A tryptophan on a strand near the end of the chain is our landmark today. It belongs to an ABM domain-containing protein from Marispirochaeta aestuarii, and our site takes in that strand and the helical surface beside it.

Here is the target: MIELQIFLEVLPGKEEKLKITFRDIFVPAVSIQQGFISVHLLKYGNAMRCYQIQLRFETEQMRLAWVASDEHQDSFPRLAELCSSVSWQGFELVN

And here is the starting nanobody: EVQLVESGGGLVQPGGSLRLSCAASGRTFSVNYMAWFRQAPGQEREFVAGINSIMNFILYADSVRGRFTNSRDNSKNTLYLQMNSLRAEDTAVYYCAARRRSNTVKVRDPDAFDYWGQGTLVTVSS

In silico complex, binder last:
Amino acid sequence: MIELQIFLEVLPGKEEKLKITFRDIFVPAVSIQQGFISVHLLKYGNAMRCYQIQLRFETEQMRLAWVASDEHQDSFPRLAELCSSVSWQGFELVN
Amino acid sequence: EVQLVESGGGLVQPGGSLRLSCAASGRTFSVNYMAWFRQAPGQEREFVAGINSIMNFILYADSVRGRFTNSRDNSKNTLYLQMNSLRAEDTAVYYCAARRRSNTVKVRDPDAFDYWGQGTLVTVSS
């Protein structure tokens, strides 16, 4: 089981559109993927316009298939275009 | 070291099309984000379109969405910008830019890019 954390710094005035886009476009696109486990959008309590997506897949190979998919290309750019900065880090879940 | 060379600029009528090319050479495996910027006289450079190869996404500025198509030919290390339905406000010098491999993309900030081409002029006039 793996987790990808995606850090988003959102452009001024775009936070509401980011939340709607996550709910209505990104979540439906990723939730149908093979190996999908969970996705959440978090807002930082101590930083303006900073958000994190936490995304879990069964395997890294299944996550890479999502990244290569048409559903990813039709959804993630709509979040990224609302941002000044996008960064990411991958984790393996350990017991 | 990465070198970028743009081509395909020229004079075109409003409503017309052009295709720009950016040939990349050198250590091209060391970059993961490539973008087009443009600069009109007396203006700051503005983001046009970008491609990230790690997260596999393509971005567009709102002003060009639906008219421009950004694409990449990995076998030729070449970035393309297909520009359709051109308007007078698209007149600018167009630059290809690249960022070293990183887990962070500042998607619109020209200061975040490490490599730049010399530019190709696009003029849209009746």

Every structure and binding outcome here is computed, and none is measured. Residues are numbered sequentially along each chain, without an antibody scheme.

At the outset, the binder's CDR3 pairs backbone to backbone with the target strand at S84, V86 and our tryptophan, W88. CDR2 reaches from W88 across to the target's helical F76 and P77, while framework R65 forms a salt bridge with target E81.

We begin with V107L in CDR3, where the valine rests against target S84 and shares a backbone hydrogen bond with it. This design is predicted to bind more tightly and becomes the current lead. Leucine keeps that bond and also reaches target C83 and V86, while binder R108 gains a hydrogen bond to the C83 backbone. The longer side chain probably fills space beside the strand.

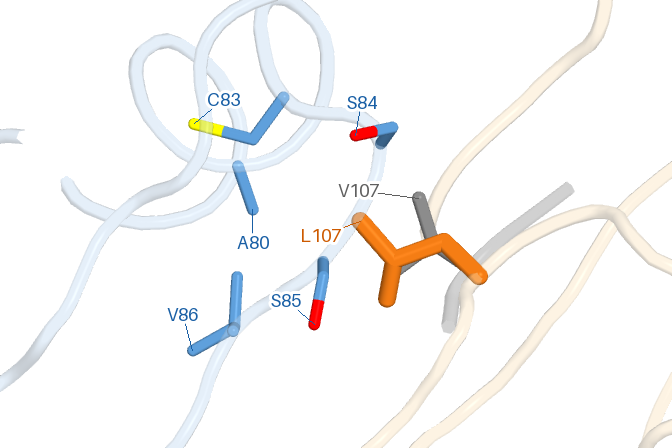
V107L is shown with the old side chain in gray, the new one in orange, and target A80 and C83 through V86 in blue. Dashes in these pictures mark polar contacts in a single prediction; the text goes by what most predictions agree on, which may be fewer bonds.

Next come T104D and R108K together. The threonine lies against target S87, and the arginine hydrogen-bonds to the backbone of target E81 and C83. Predicted binding is far weaker, so the current lead stays. No reliable pose emerges. Lysine may not reproduce arginine's spread of hydrogen bond donors, but the aspartate could equally be responsible.

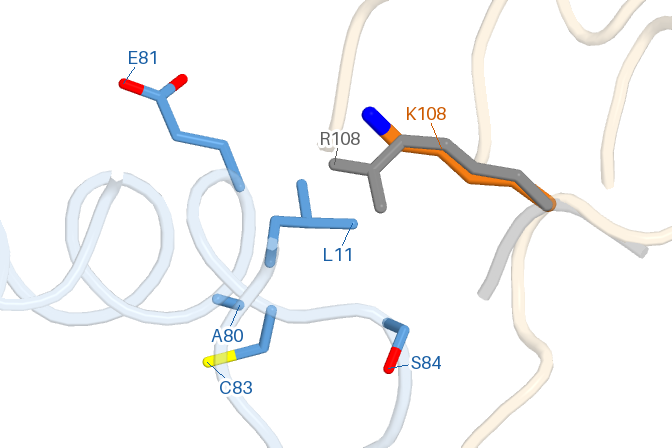
R108K is overlaid on the earlier pose, near target E81 and C83.

Over in CDR2, I54E replaces an isoleucine that leans on target W88. The result is predicted to bind more tightly, and we carry it forward. Glutamate still lies against the ring and adds a hydrogen bond. That plausibly suits tryptophan, which offers an NH donor as well as a greasy face.

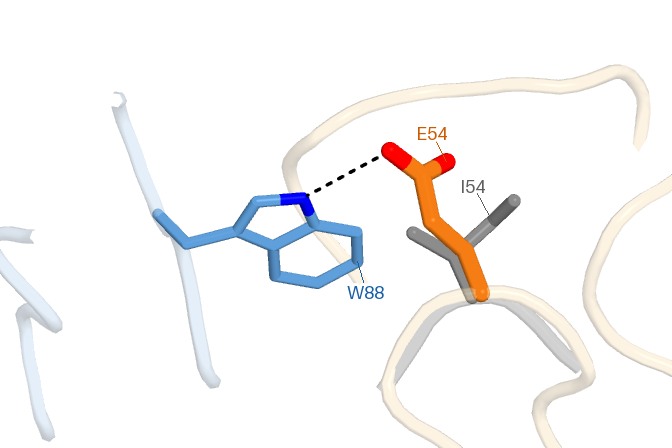
I54E is shown beside target W88.

Now consider N56Q, N103T, V105L and R108L. Binder N56 bonds to the backbone of target V67 and touches Q73. N103 and V105 pair with target W88 and V86, and R108 bonds to target E81 and C83. This combination is predicted to bind far more weakly and is dropped. It has no dependable pose, perhaps because so many anchoring points change together.

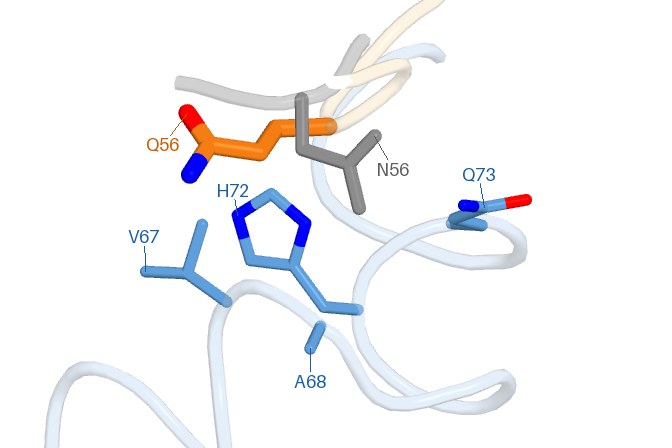
N56Q is overlaid on the earlier pose, near target V67 and Q73.

What about T104R alone, replacing the threonine against target S87? The prediction is weaker binding, and the current lead stands. Arginine also touches S87, and binder L107 picks up target S85, so the contacts do not explain the decline.

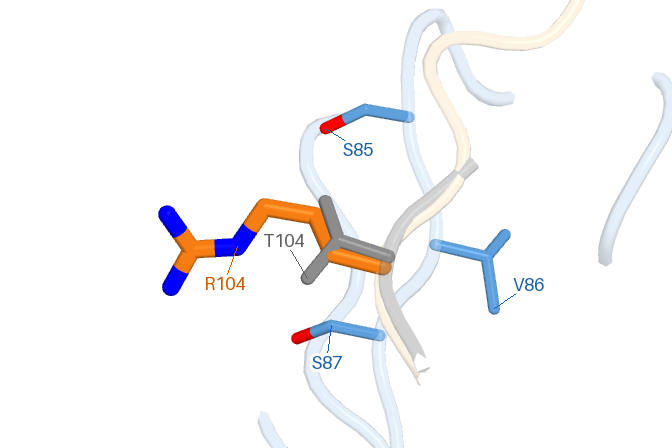
T104R is shown alongside target S85, V86 and S87.

The next design pairs T104R with K106Y. The threonine sits on target S87, while the lysine only grazes S84 and S85. It is predicted to bind more weakly, and we set it aside. Arginine now contacts target F7, S85 and S87, with a salt bridge to E9 and a hydrogen bond to S85, which the tyrosine also touches. But binder N103 loses packing and a hydrogen bond at target W88, which may outweigh those gains.

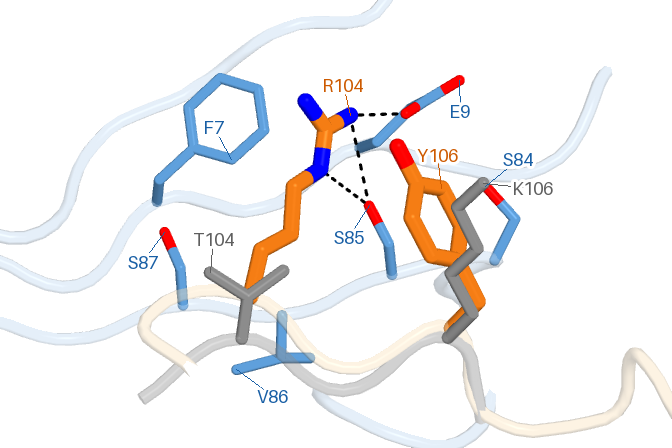
T104R and K106Y are shown with target F7, E9, S85 and S87.

Then we have I58V with R108F. The isoleucine just brushes target P77, and the arginine bonds to the backbone of target E81 and C83. Binding is predicted to be much weaker, so neither swap stays. Phenylalanine lies against E81, but its ring cannot donate those hydrogen bonds. Binder L107 also loses packing on target C83 and S84, and binder M55 loses target I6. Suspicion falls on R108F, though it is not isolated.

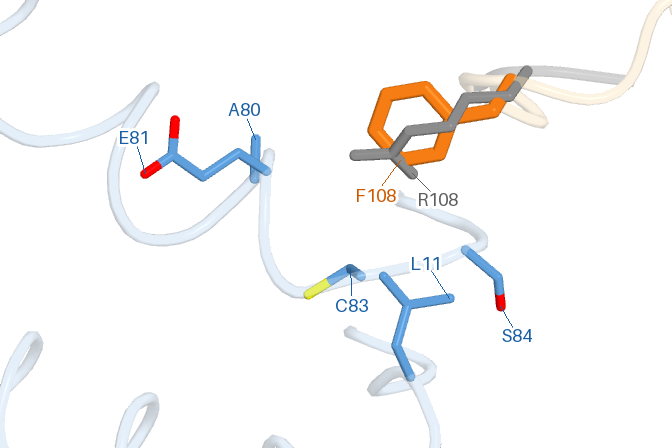
R108F is shown near target A80, E81 and C83.

Take N56Y, at the asparagine that bonds to the backbone of target V67 and touches Q73. This design is predicted to bind far more weakly, and asparagine stays. The binder cannot be placed with confidence; a bulky ring may simply fit poorly so close to the helix.

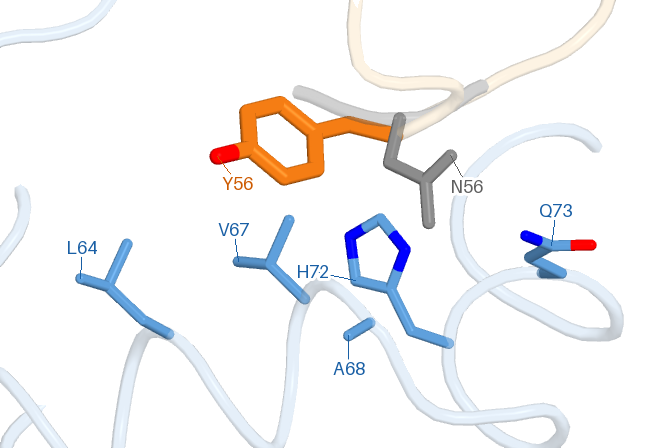
N56Y is overlaid on the earlier pose, near target V67, H72 and Q73.

With E54G, we change the glutamate that rests on target W88 and hydrogen-bonds to it. Far weaker binding is predicted, and we keep glutamate. There is no trustworthy pose to inspect, but glycine offers the ring no side chain and may loosen the loop.

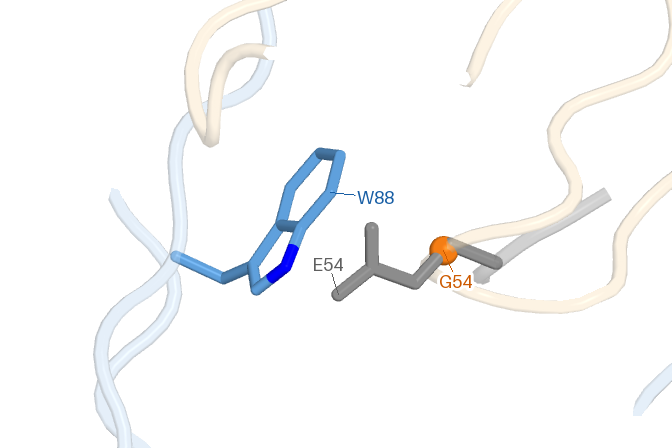
E54G is shown next to target W88.

D111G changes a CDR3 aspartate that has no steady contact with the target. The design is predicted to bind about as tightly as the current lead, which stays. Glycine makes no lasting contact either, so this side chain probably matters little to the interface.

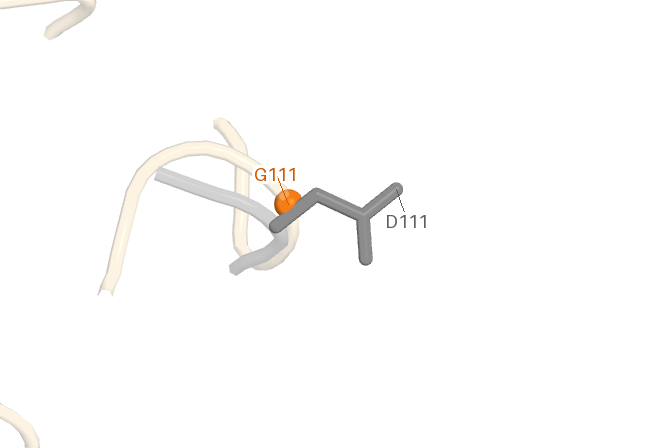
D111G is shown with no target residue close enough to draw.

R99Q also changes a CDR3 residue without a steady target contact. Here the prediction is tighter binding, giving us a new current lead. Glutamine finds no regular partner on the target, although binder L107 gains contact with target S85. The effect may be indirect, through loop shape or charge.

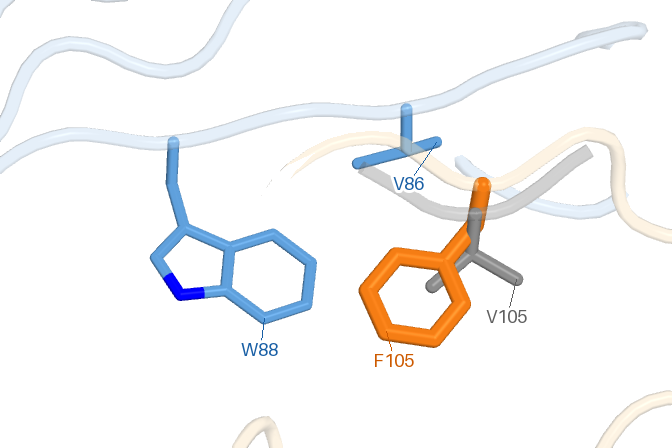
V105F is shown with target V86 and W88.



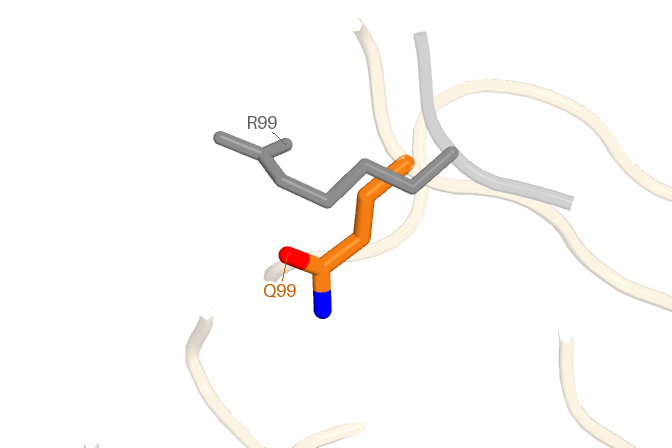
R99Q is shown with no target residue in drawing range.

Now we pair L59D with T104I. The leucine covers target P77, A80 and E81, and the threonine at this stage both touches and hydrogen-bonds to target S87. The pair is predicted to bind far more weakly and is discarded. Without a reliable pose we can only infer a cause: aspartate would put negative charge near E81 and remove greasy packing, while isoleucine lacks threonine's hydroxyl.

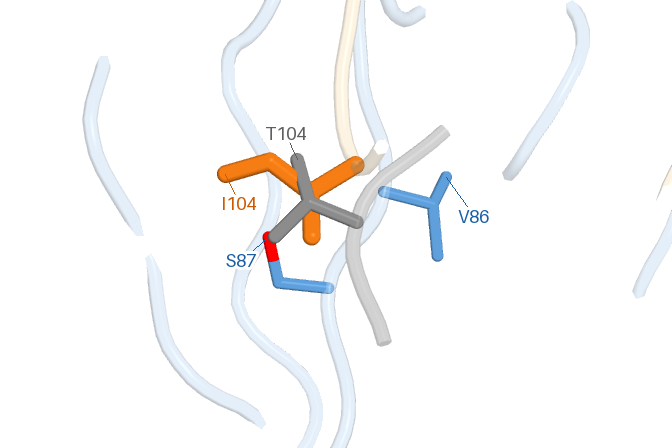
T104I is overlaid on the earlier pose, beside target V86 and S87.

Next, I58A comes with K106Y. The isoleucine skims target Q73 and P77, and the lysine rests on target S85. This design is predicted to bind more tightly, and both swaps go forward. Alanine grazes P77, tyrosine lies on S85, and binder N56 adds packing against target V67. A smaller residue might let CDR2 settle, or the ring might cover the strand better; we cannot separate them.

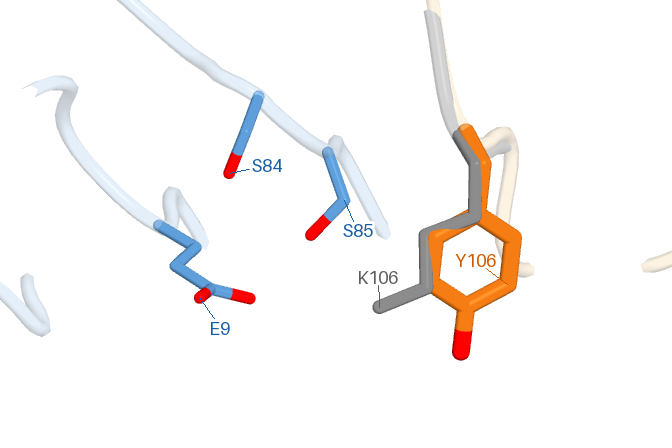
K106Y is shown with target E9, S84 and S85.

From there we try N56R and Y106W. The asparagine bonds to the backbone of target V67 and nestles against V67 and Q73, while the tyrosine sits on target S85. Predicted binding weakens sharply, and the current lead holds. Arginine keeps the backbone bond but trades Q73 for target A68, and tryptophan still touches S85. Those modest changes hardly explain the loss, though it fits a preference for a compact residue at binder position 56.

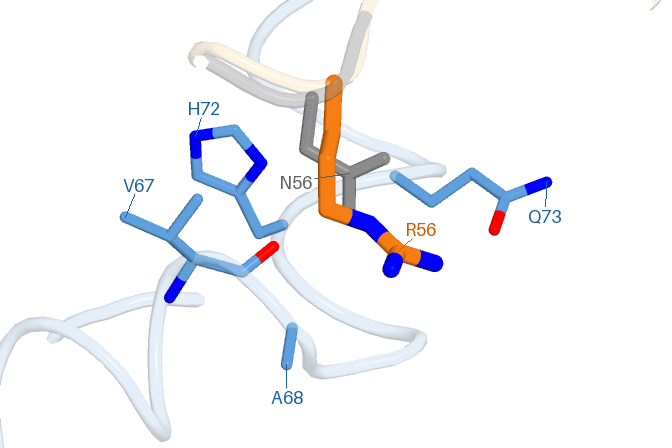
N56R is shown among target V67, A68, H72 and Q73.

Consider V31I, S102D, T104R and R108Y together. V31, in CDR1, has no steady target contact, and S102 only brushes target W88. T104 touches and bonds to target S87, and R108 bonds to the backbone of target E81 and C83. The combination is predicted to bind more tightly and becomes the current lead.

Neither I31 nor D102 steadily touches the target. R104 spans target F7, S85 and S87 and forms a salt bridge with E9, while Y108 both packs against target E81 and bonds to its backbone. Binder N52 gains target W88, and L107 gains target A80 and V86, although F57 loses A80 and N103 loses its hydrogen bonds to W88. Tyrosine may supply a bond that phenylalanine could not, but no swap earns sole credit. Since T104R alone weakened predicted binding, its value seems to depend on its neighbors.

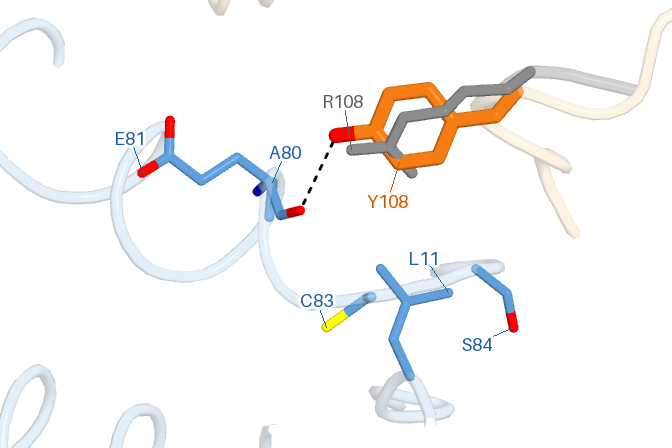
R108Y is shown near target A80, E81 and C83.

Back in CDR2, F57Q replaces the ring lying against target F76 and P77. The design is predicted to bind much more weakly, so phenylalanine stays. Glutamine holds F76 but loses P77, and binder Y108 loses its packing on target E81, though binder N32 gains target W88. That nonpolar helical patch probably prefers a broad aromatic face.

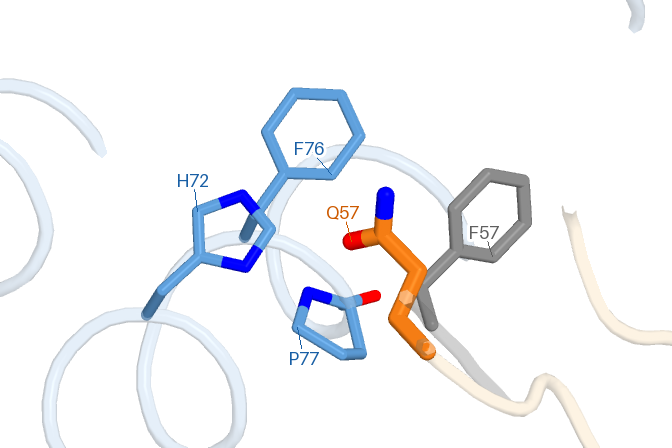
F57Q is shown with target H72, F76 and P77.

Now take N52D, E54R, V105P and Y106F. Binder N52, E54 and V105 all touch target W88, with E54 hydrogen-bonding to it. V105 also pairs with target V86, and Y106 rests on target S85. Far weaker binding is predicted, and the current lead remains. No convincing pose appears. Proline lacks the backbone NH used in strand pairing, and the charges around W88 change too, so several causes are plausible.

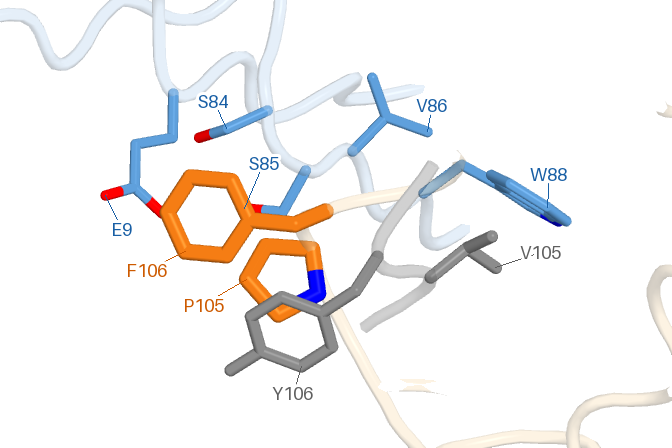
V105P and Y106F are overlaid on the earlier pose, near target S85, V86 and W88.

Our best design therefore carries V31I, I54E, I58A, R99Q, S102D, T104R, K106Y, V107L and R108Y. It is predicted to bind far more tightly than the start, with a confidently modelled interface. It retains V105: in the design tried between D111G and R99Q, V105F replaces this valine, which pairs with the backbone of target V86 and touches W88, and is predicted to bind more weakly. Phenylalanine preserves those contacts, so crowding is only a guess at the cause.

Here is the best sequence: EVQLVESGGGLVQPGGSLRLSCAASGRTFSINYMAWFRQAPGQEREFVAGINSEMNFALYADSVRGRFTNSRDNSKNTLYLQMNSLRAEDTAVYYCAAQRRDNRVYLYDPDAFDYWGQGTLVTVSS

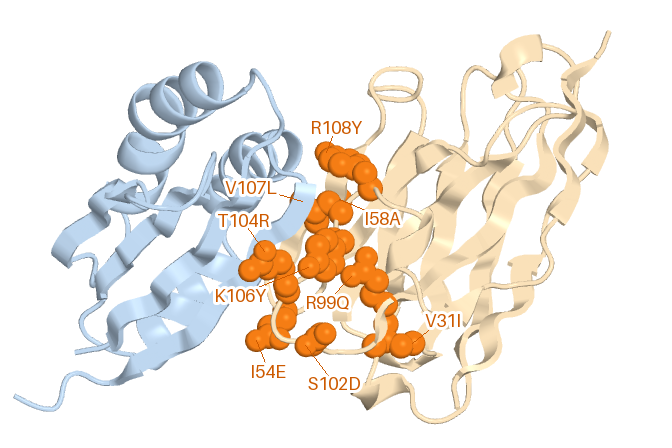
The final complex shows the target in pale blue and the binder in pale orange, with side chains that differ from the start as orange spheres.

So what does this target want? The predictions favor a CDR3 that pairs with the target backbone at S84 and V86, using a compact valine at 105 and a longer leucine at 107. Around target W88, they favor packing plus a hydrogen bond, as binder E54 provides. On the helical side, the favored design keeps hydrophobic M55, F57 and L59, a small polar N56, and the salt bridge from R65 to target E81. Binder position 108 appears to want a hydrogen bond donor, and R104, Y106 and Y108 are supported only in combinations. The predictions argue against glycine at 54, larger residues at 56 or 105, and a polar replacement for the ring at 57.